Mutations in a two-helix minibinder against a Dasania DUF4440 protein

The binder covers a surface formed mostly by strands of a DUF4440 domain-containing protein from Dasania. Aliphatic side chains line one part of it and a cluster of tyrosines another, with polar and charged residues among and around them.

Target sequence: MSAANADSKTVDIKGGASDKALQAFKQAIRKKYDLKERAFKENDVMGLVDGFYAKNALLVEEKKVVNGYEQVVKMYEELVPGAKSVGIQSNYTYLSKEGSVGYDYTTFHVSLVDGNEFDLKLLFIWEKINGEWFCISDMYIPGKF

Starting binder, 63 residues: MSEEDFDESEALKLLEKASEEFRDIMFDEDDFDDEEFPKHLKEFSERLEEKLEILLEAREKRQ

Structure prediction before any mutation:
Amino acid sequence: MSAANADSKTVDIKGGASDKALQAFKQAIRKKYDLKERAFKENDVMGLVDGFYAKNALLVEEKKVVNGYEQVVKMYEELVPGAKSVGIQSNYTYLSKEGSVGYDYTTFHVSLVDGNEFDLKLLFIWEKINGEWFCISDMYIPGKF
Amino acid sequence: MSEEDFDESEALKLLEKASEEFRDIMFDEDDFDDEEFPKHLKEFSERLEEKLEILLEAREKRQ
């Protein structure tokens, strides 16, 4: 009996695609977040990158943009060993009127192997490609919603 | 890969600007009431979508 209902801080942002399409989007990307959370626990960099990110995704870091498959893989090879686990909670979700690009503003919690923990406000930008959702870009700042 | 350099450079600049705007919105979150904040996020998402058009075109040129 998780506190998911009681702790639901998710806001469905209106004015875009239909509610039905938005709920389907939310369900599909939750599976992607589950994949990412599991990949960190299992140190499965390739499974994470292949299942989550579009091949030419652009990830905005503090000082540079990580561009494309090879650079994304290298980034996660450096990050994953230091992370004990990550937890991703959607806070605000918007699906464009066309239903093909979605925006999920999340709290991304990191637990490091050294015992330190921190949160990121992390925007994942999603595109539906051949019937499947992939993250095409993300950006973040320290903090939580 | 030279064609990617042209599109990539423009996409990087647009994303860097978007990340600065994103940071400002996140930084000011506590200054806005609960009903206005989602509207700000919607508006930002729509502006970002316009900027992402360049990225989508670059991806089409690769494959």

The binder's first helix lies across target L58, V65, M139 and I141, while its second covers target Y92, Y94, Y103 and Y105. All structures, and all gains or losses in binding, are computed rather than measured. Each round mutates the baseline, meaning the best binder so far.

Round 1 makes S45V, which appears neutral for predicted binding. The binder's serine rests against target Y94 and Y103 and hydrogen-bonds to Y103 and Y105. Valine gives up those bonds but touches all three rings, so nonpolar contact may compensate. The starting design remains the baseline.

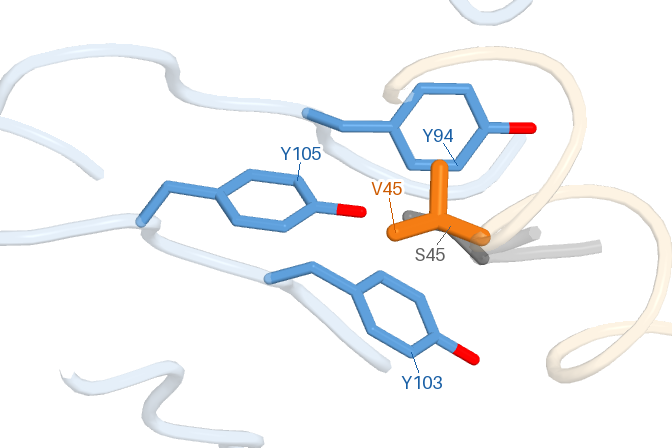
S45V beside target Y94, Y103 and Y105, with the old side chain gray, the new one orange and target residues blue. These views use one predicted model apiece and draw its polar contacts as dashes; some don't hold up in repeat predictions, and the text doesn't count them.

In round 2, E8K+F27G is modelled as binding-neutral. Lysine at binder position 8 only grazes target N67, to which the glutamate hydrogen-bonds, and glycine removes a marginal contact with target I141. Neither original interaction seems essential, and the baseline stands.

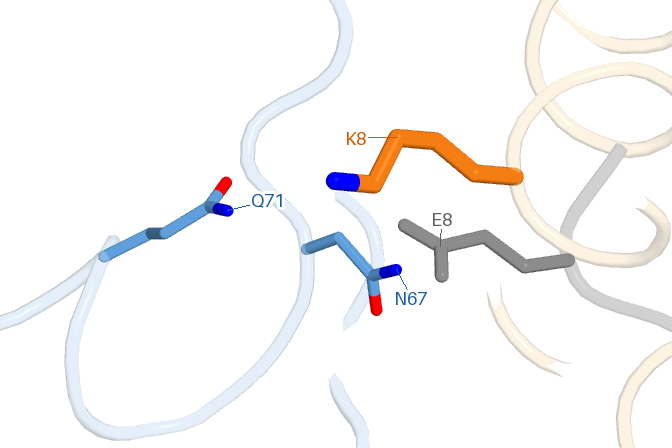
E8K near target N67 and Q71.

In round 3, the F6K+L12V variant is predicted to perform better than the baseline. Binder position 6 has no lasting target contact as either residue, and valine at 12 meets target V65 just as leucine does. Binder L15 loses touch with target V60. These contacts do not explain the gain, which cannot be assigned to either mutation. Both enter the baseline.

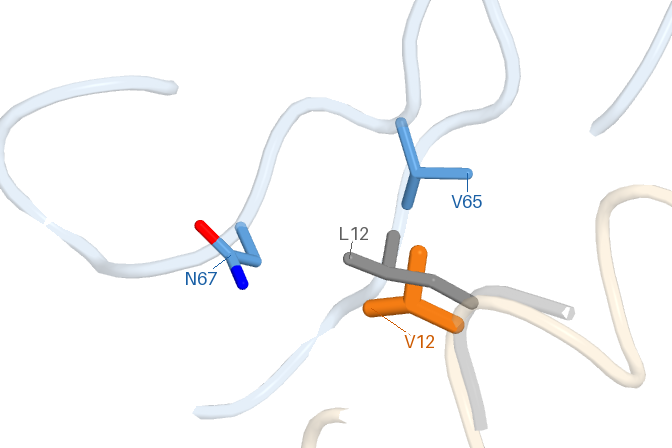
L12V beside target V65 and N67.

According to the prediction, R23E+S45R in round 4 makes the binder far worse at holding the target. Binder position 23 trades a hydrogen bond to the backbone of target E61 for a salt bridge with target K63. Arginine at 45 loses the serine's hydrogen bonds to target Y103 and Y105. It may be too bulky among the tyrosines, although either mutation could be responsible. Neither is kept.

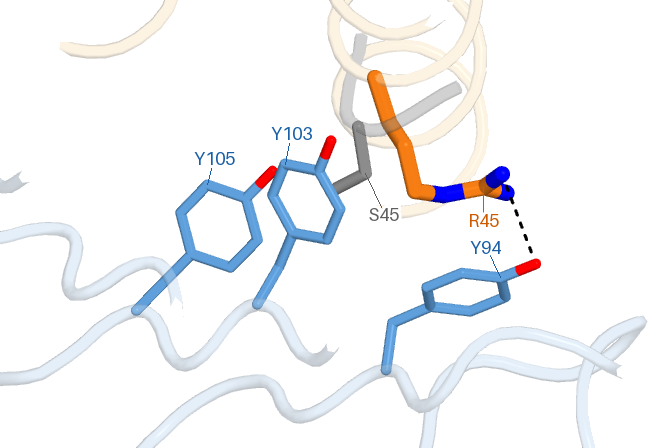
S45R among target Y94, Y103 and Y105.

Round 5 introduces F22L+R23Q, which appears to compromise modelled binding. Leucine at binder position 22 keeps target Y105 and L123 and picks up I141, but loses M139 and Y140. Glutamine at 23 leaves target E61 and I141 for P142. Losing the broad aromatic ring, the arginine's hydrogen bond, or both could account for the decline, and the pair is dropped.

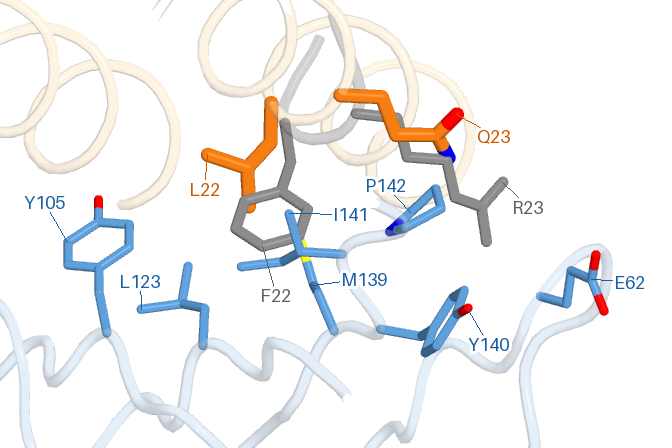
F22L+R23Q with target Y105, L123, M139, Y140, I141 and P142.

For this binder, E49Y+L55Y in round 6 is expected to have little effect on binding. Tyrosine at 49 removes a negative charge near target E98 and replaces a hydrogen bond to target Y103 with packing against V101 and Y103. Tyrosine at 55 loses the leucine's contact with target L58. The effects may cancel or may both be small, and the baseline is unchanged.

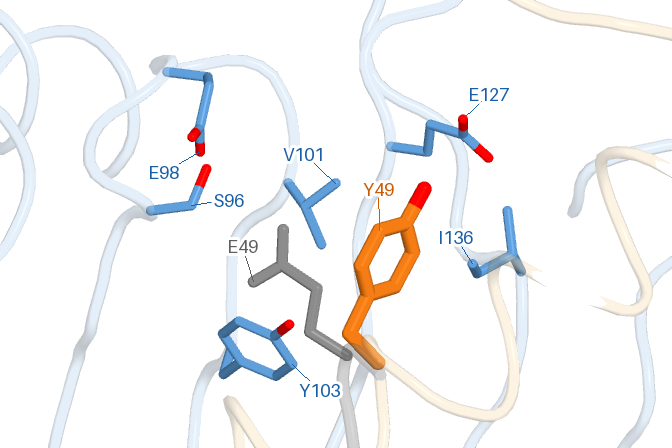
E49Y near target S96, E98, V101 and Y103.

In round 7, the E29Q+E49D variant outperforms the baseline in computed binding. Glutamine at binder position 29 turns a salt bridge with target K121 into a hydrogen bond and reaches target F145. Aspartate at 49 remains near target E98 but adds packing and a backbone hydrogen bond to target Y103. The shorter acid may fit this tyrosine better, though neither mutation is tested alone. Both are carried forward.

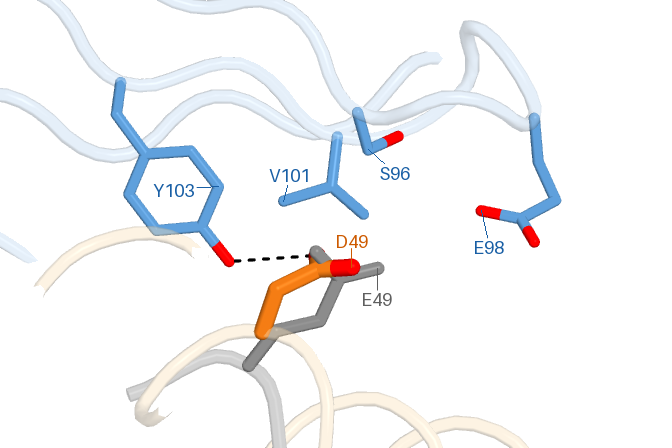
E49D beside target S96, E98, V101 and Y103.

L41M, in round 8, leaves the binder no better or worse at holding the target, according to the prediction. Methionine touches target I13, Y92 and Y105 as leucine does, though a backbone hydrogen bond to Y105 disappears. A flexible hydrophobic chain of similar size seems an adequate substitute. The baseline retains leucine.

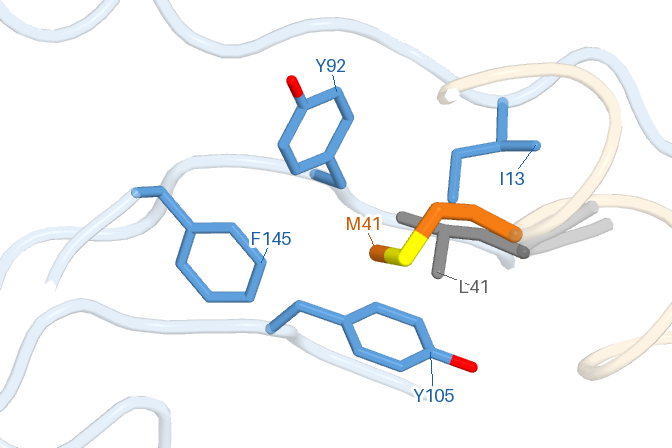
L41M with target I13, Y92, Y105 and F145.

Round 9 makes L48E, which appears to weaken predicted binding. Both side chains lie against target Y103, but binder D49 loses a hydrogen bond to that tyrosine, and binder R59 loses its salt bridge with target E127. A carboxylate is costly to shield from water, which probably makes it a poor replacement for leucine here. The mutation is discarded.

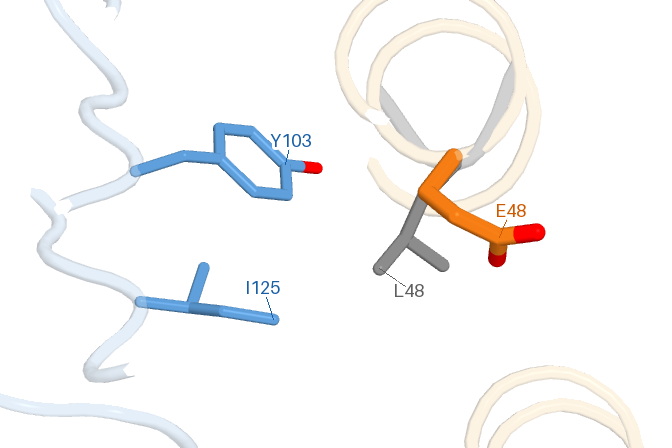
L48E beside target Y103 and I125.

In round 10, F22V+L41Y greatly hinders modelled binding. Valine at binder position 22 retains only target M139, giving up Y105, L123 and Y140. Tyrosine at 41 exchanges target I13 for Y94 and loses the backbone hydrogen bond to target Y105. The whole binder shifts, plausibly because one site is underfilled and the other crowded. The baseline stands.

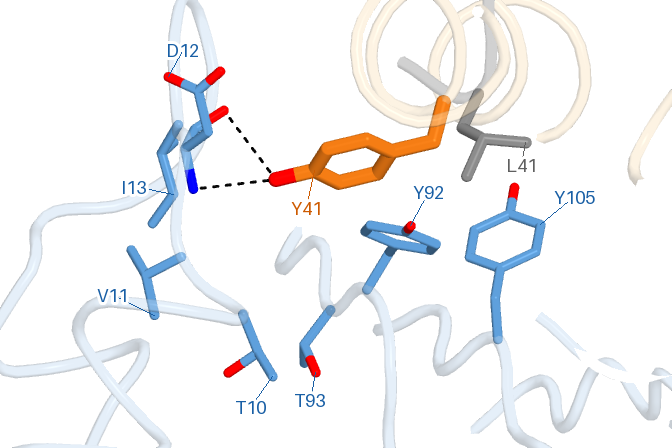
L41Y near target V11, I13, Y92 and Y105.

The M26W variant of round 11 is predicted to perform far worse than the baseline. The binder's methionine fits among target Y105, K121, I141 and F145. Tryptophan preserves the backbone hydrogen bond to K121 but otherwise meets only I141. This single mutation suggests that a large, rigid ring cannot follow the contours that a flexible chain fills. Methionine stays.

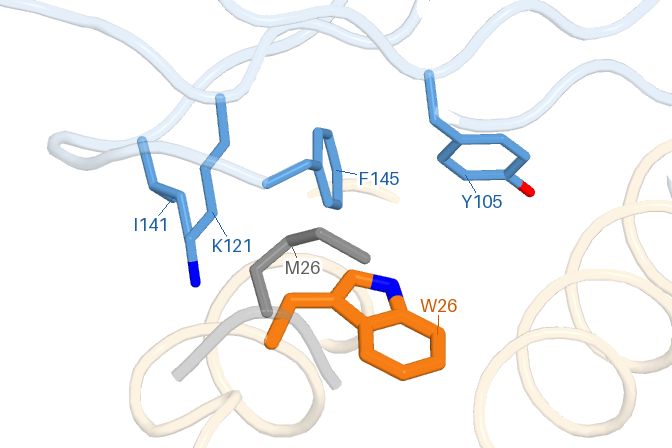
M26W among target Y105, K121, I141 and F145.

In round 12, V12I+L41F is computed to make the binder much worse at holding the target. Isoleucine at 12 keeps the valine's contacts with target L58 and V65. Phenylalanine at 41 leaves target I13 and reaches F145, while binder F37 loses target F145 and binder M26 loses target Y105. The ring may displace its neighbours, although a contribution from V12I cannot be excluded. Neither is retained.

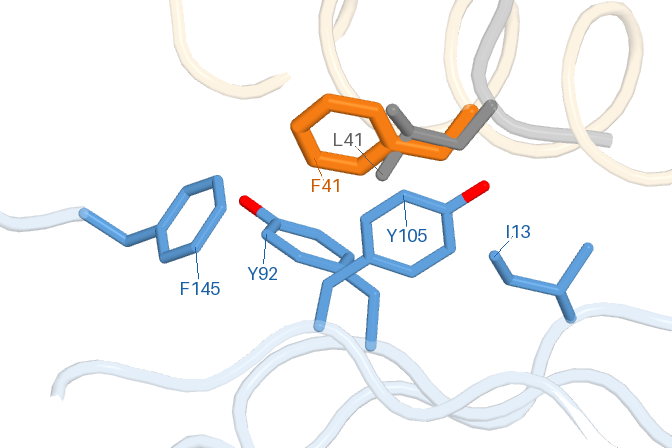
L41F with target I13, Y92, Y105 and F145.

Round 13 introduces D49R, which appears to reduce predicted binding. The binder's aspartate both touches and hydrogen-bonds to target Y103, whereas arginine only brushes target S96, E98 and Y103. A positive charge near E98 might look attractive, but close engagement of the tyrosine seems to matter more. Aspartate remains.

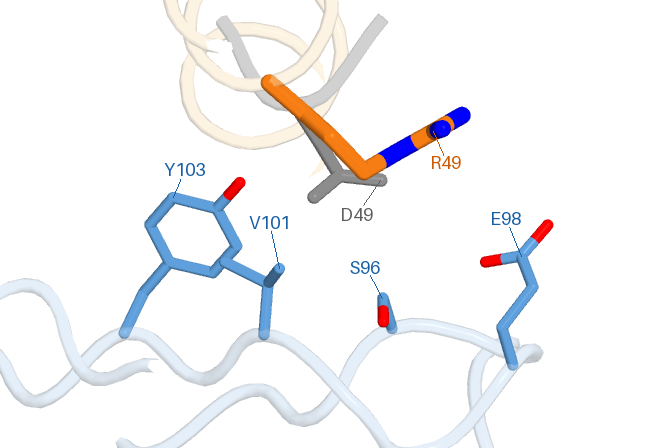
D49R near target S96, E98, V101 and Y103.

E16M+L52Q, in round 14, is expected to be binding-neutral. Methionine at binder position 16 extends its contact from target V65 to K63 and K64. Glutamine at 52 leaves target I125, meets V101 and hydrogen-bonds to E98. Binder S45 and D49 each lose an interaction with target Y103, perhaps offsetting these additions, and the baseline is unchanged.

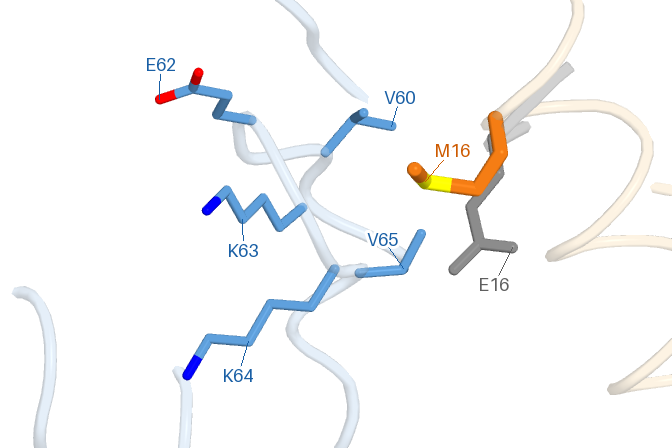
E16M beside target K63, K64 and V65.

In round 15, the E8Q variant performs better than the baseline in modelled binding. The baseline's glutamate by now only skims target N67. Glutamine hydrogen-bonds to target N67 and the backbone of target N56, and settles against target L58 and N67. An amide can donate as well as accept hydrogen bonds, which may suit this site better than either glutamate or the lysine tried earlier. E8Q joins the baseline.

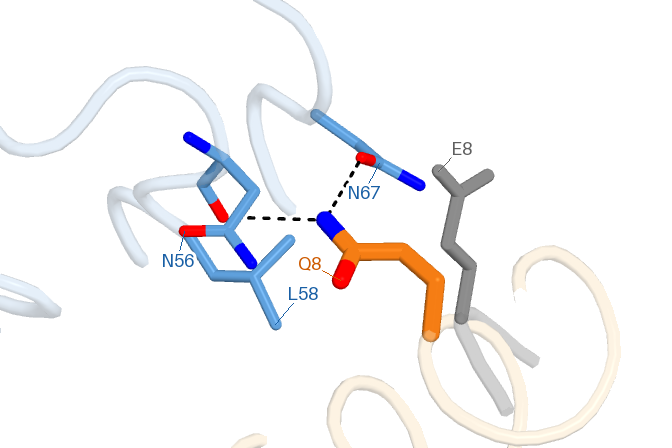
E8Q with target N56, L58 and N67.

According to the prediction, A11K+S45V in round 16 leaves the binder's hold on the target about the same. Binder position 11 scarcely reaches target L58 as either alanine or lysine. Valine at 45 again exchanges a hydrogen bond to target Y105 for nonpolar contact, consistent with round 1. Neither mutation is adopted.

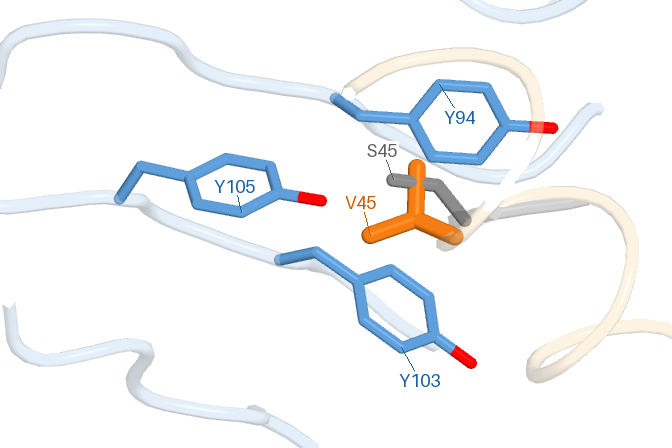
S45V among target Y94, Y103 and Y105.

The best design is that of round 15, carrying F6K+E8Q+L12V+E29Q+E49D. It is predicted to bind far better than the starting design, and its interface is modelled with confidence.

Final binder: MSEEDKDQSEAVKLLEKASEEFRDIMFDQDDFDDEEFPKHLKEFSERLDEKLEILLEAREKRQ

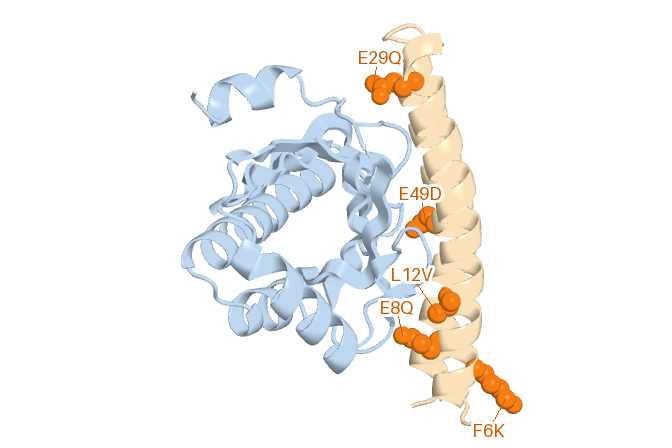
The final complex, with the target pale blue, the binder pale orange and side chains that differ from the start as orange spheres.

The predictions favor a closely fitted hydrophobic core with hydrogen bonds around it. On the binder's first helix, this means aromatic F22 against target Y105, L123, M139 and Y140, and flexible M26 against target K121, I141 and F145. Glutamine at binder position 8, beside target N56 and N67, gives the only gain traced to a single mutation. Binder K6 with V12, and Q29 with D49, are supported only as pairs, while binder R23 supplies hydrogen bonds to the target backbone. On the second helix, the target's tyrosines suit leucine or methionine at 41, a small serine or valine at 45, nonpolar leucine at 48, and a residue at 49 that engages target Y103.

The predictions disfavor tryptophan at binder position 26, glutamate at 48 and arginine at 49. Smaller side chains at 22, replacement of arginine at 23, aromatic rings at 41 and arginine at 45 also look best avoided, with less certainty because each appears only alongside another mutation.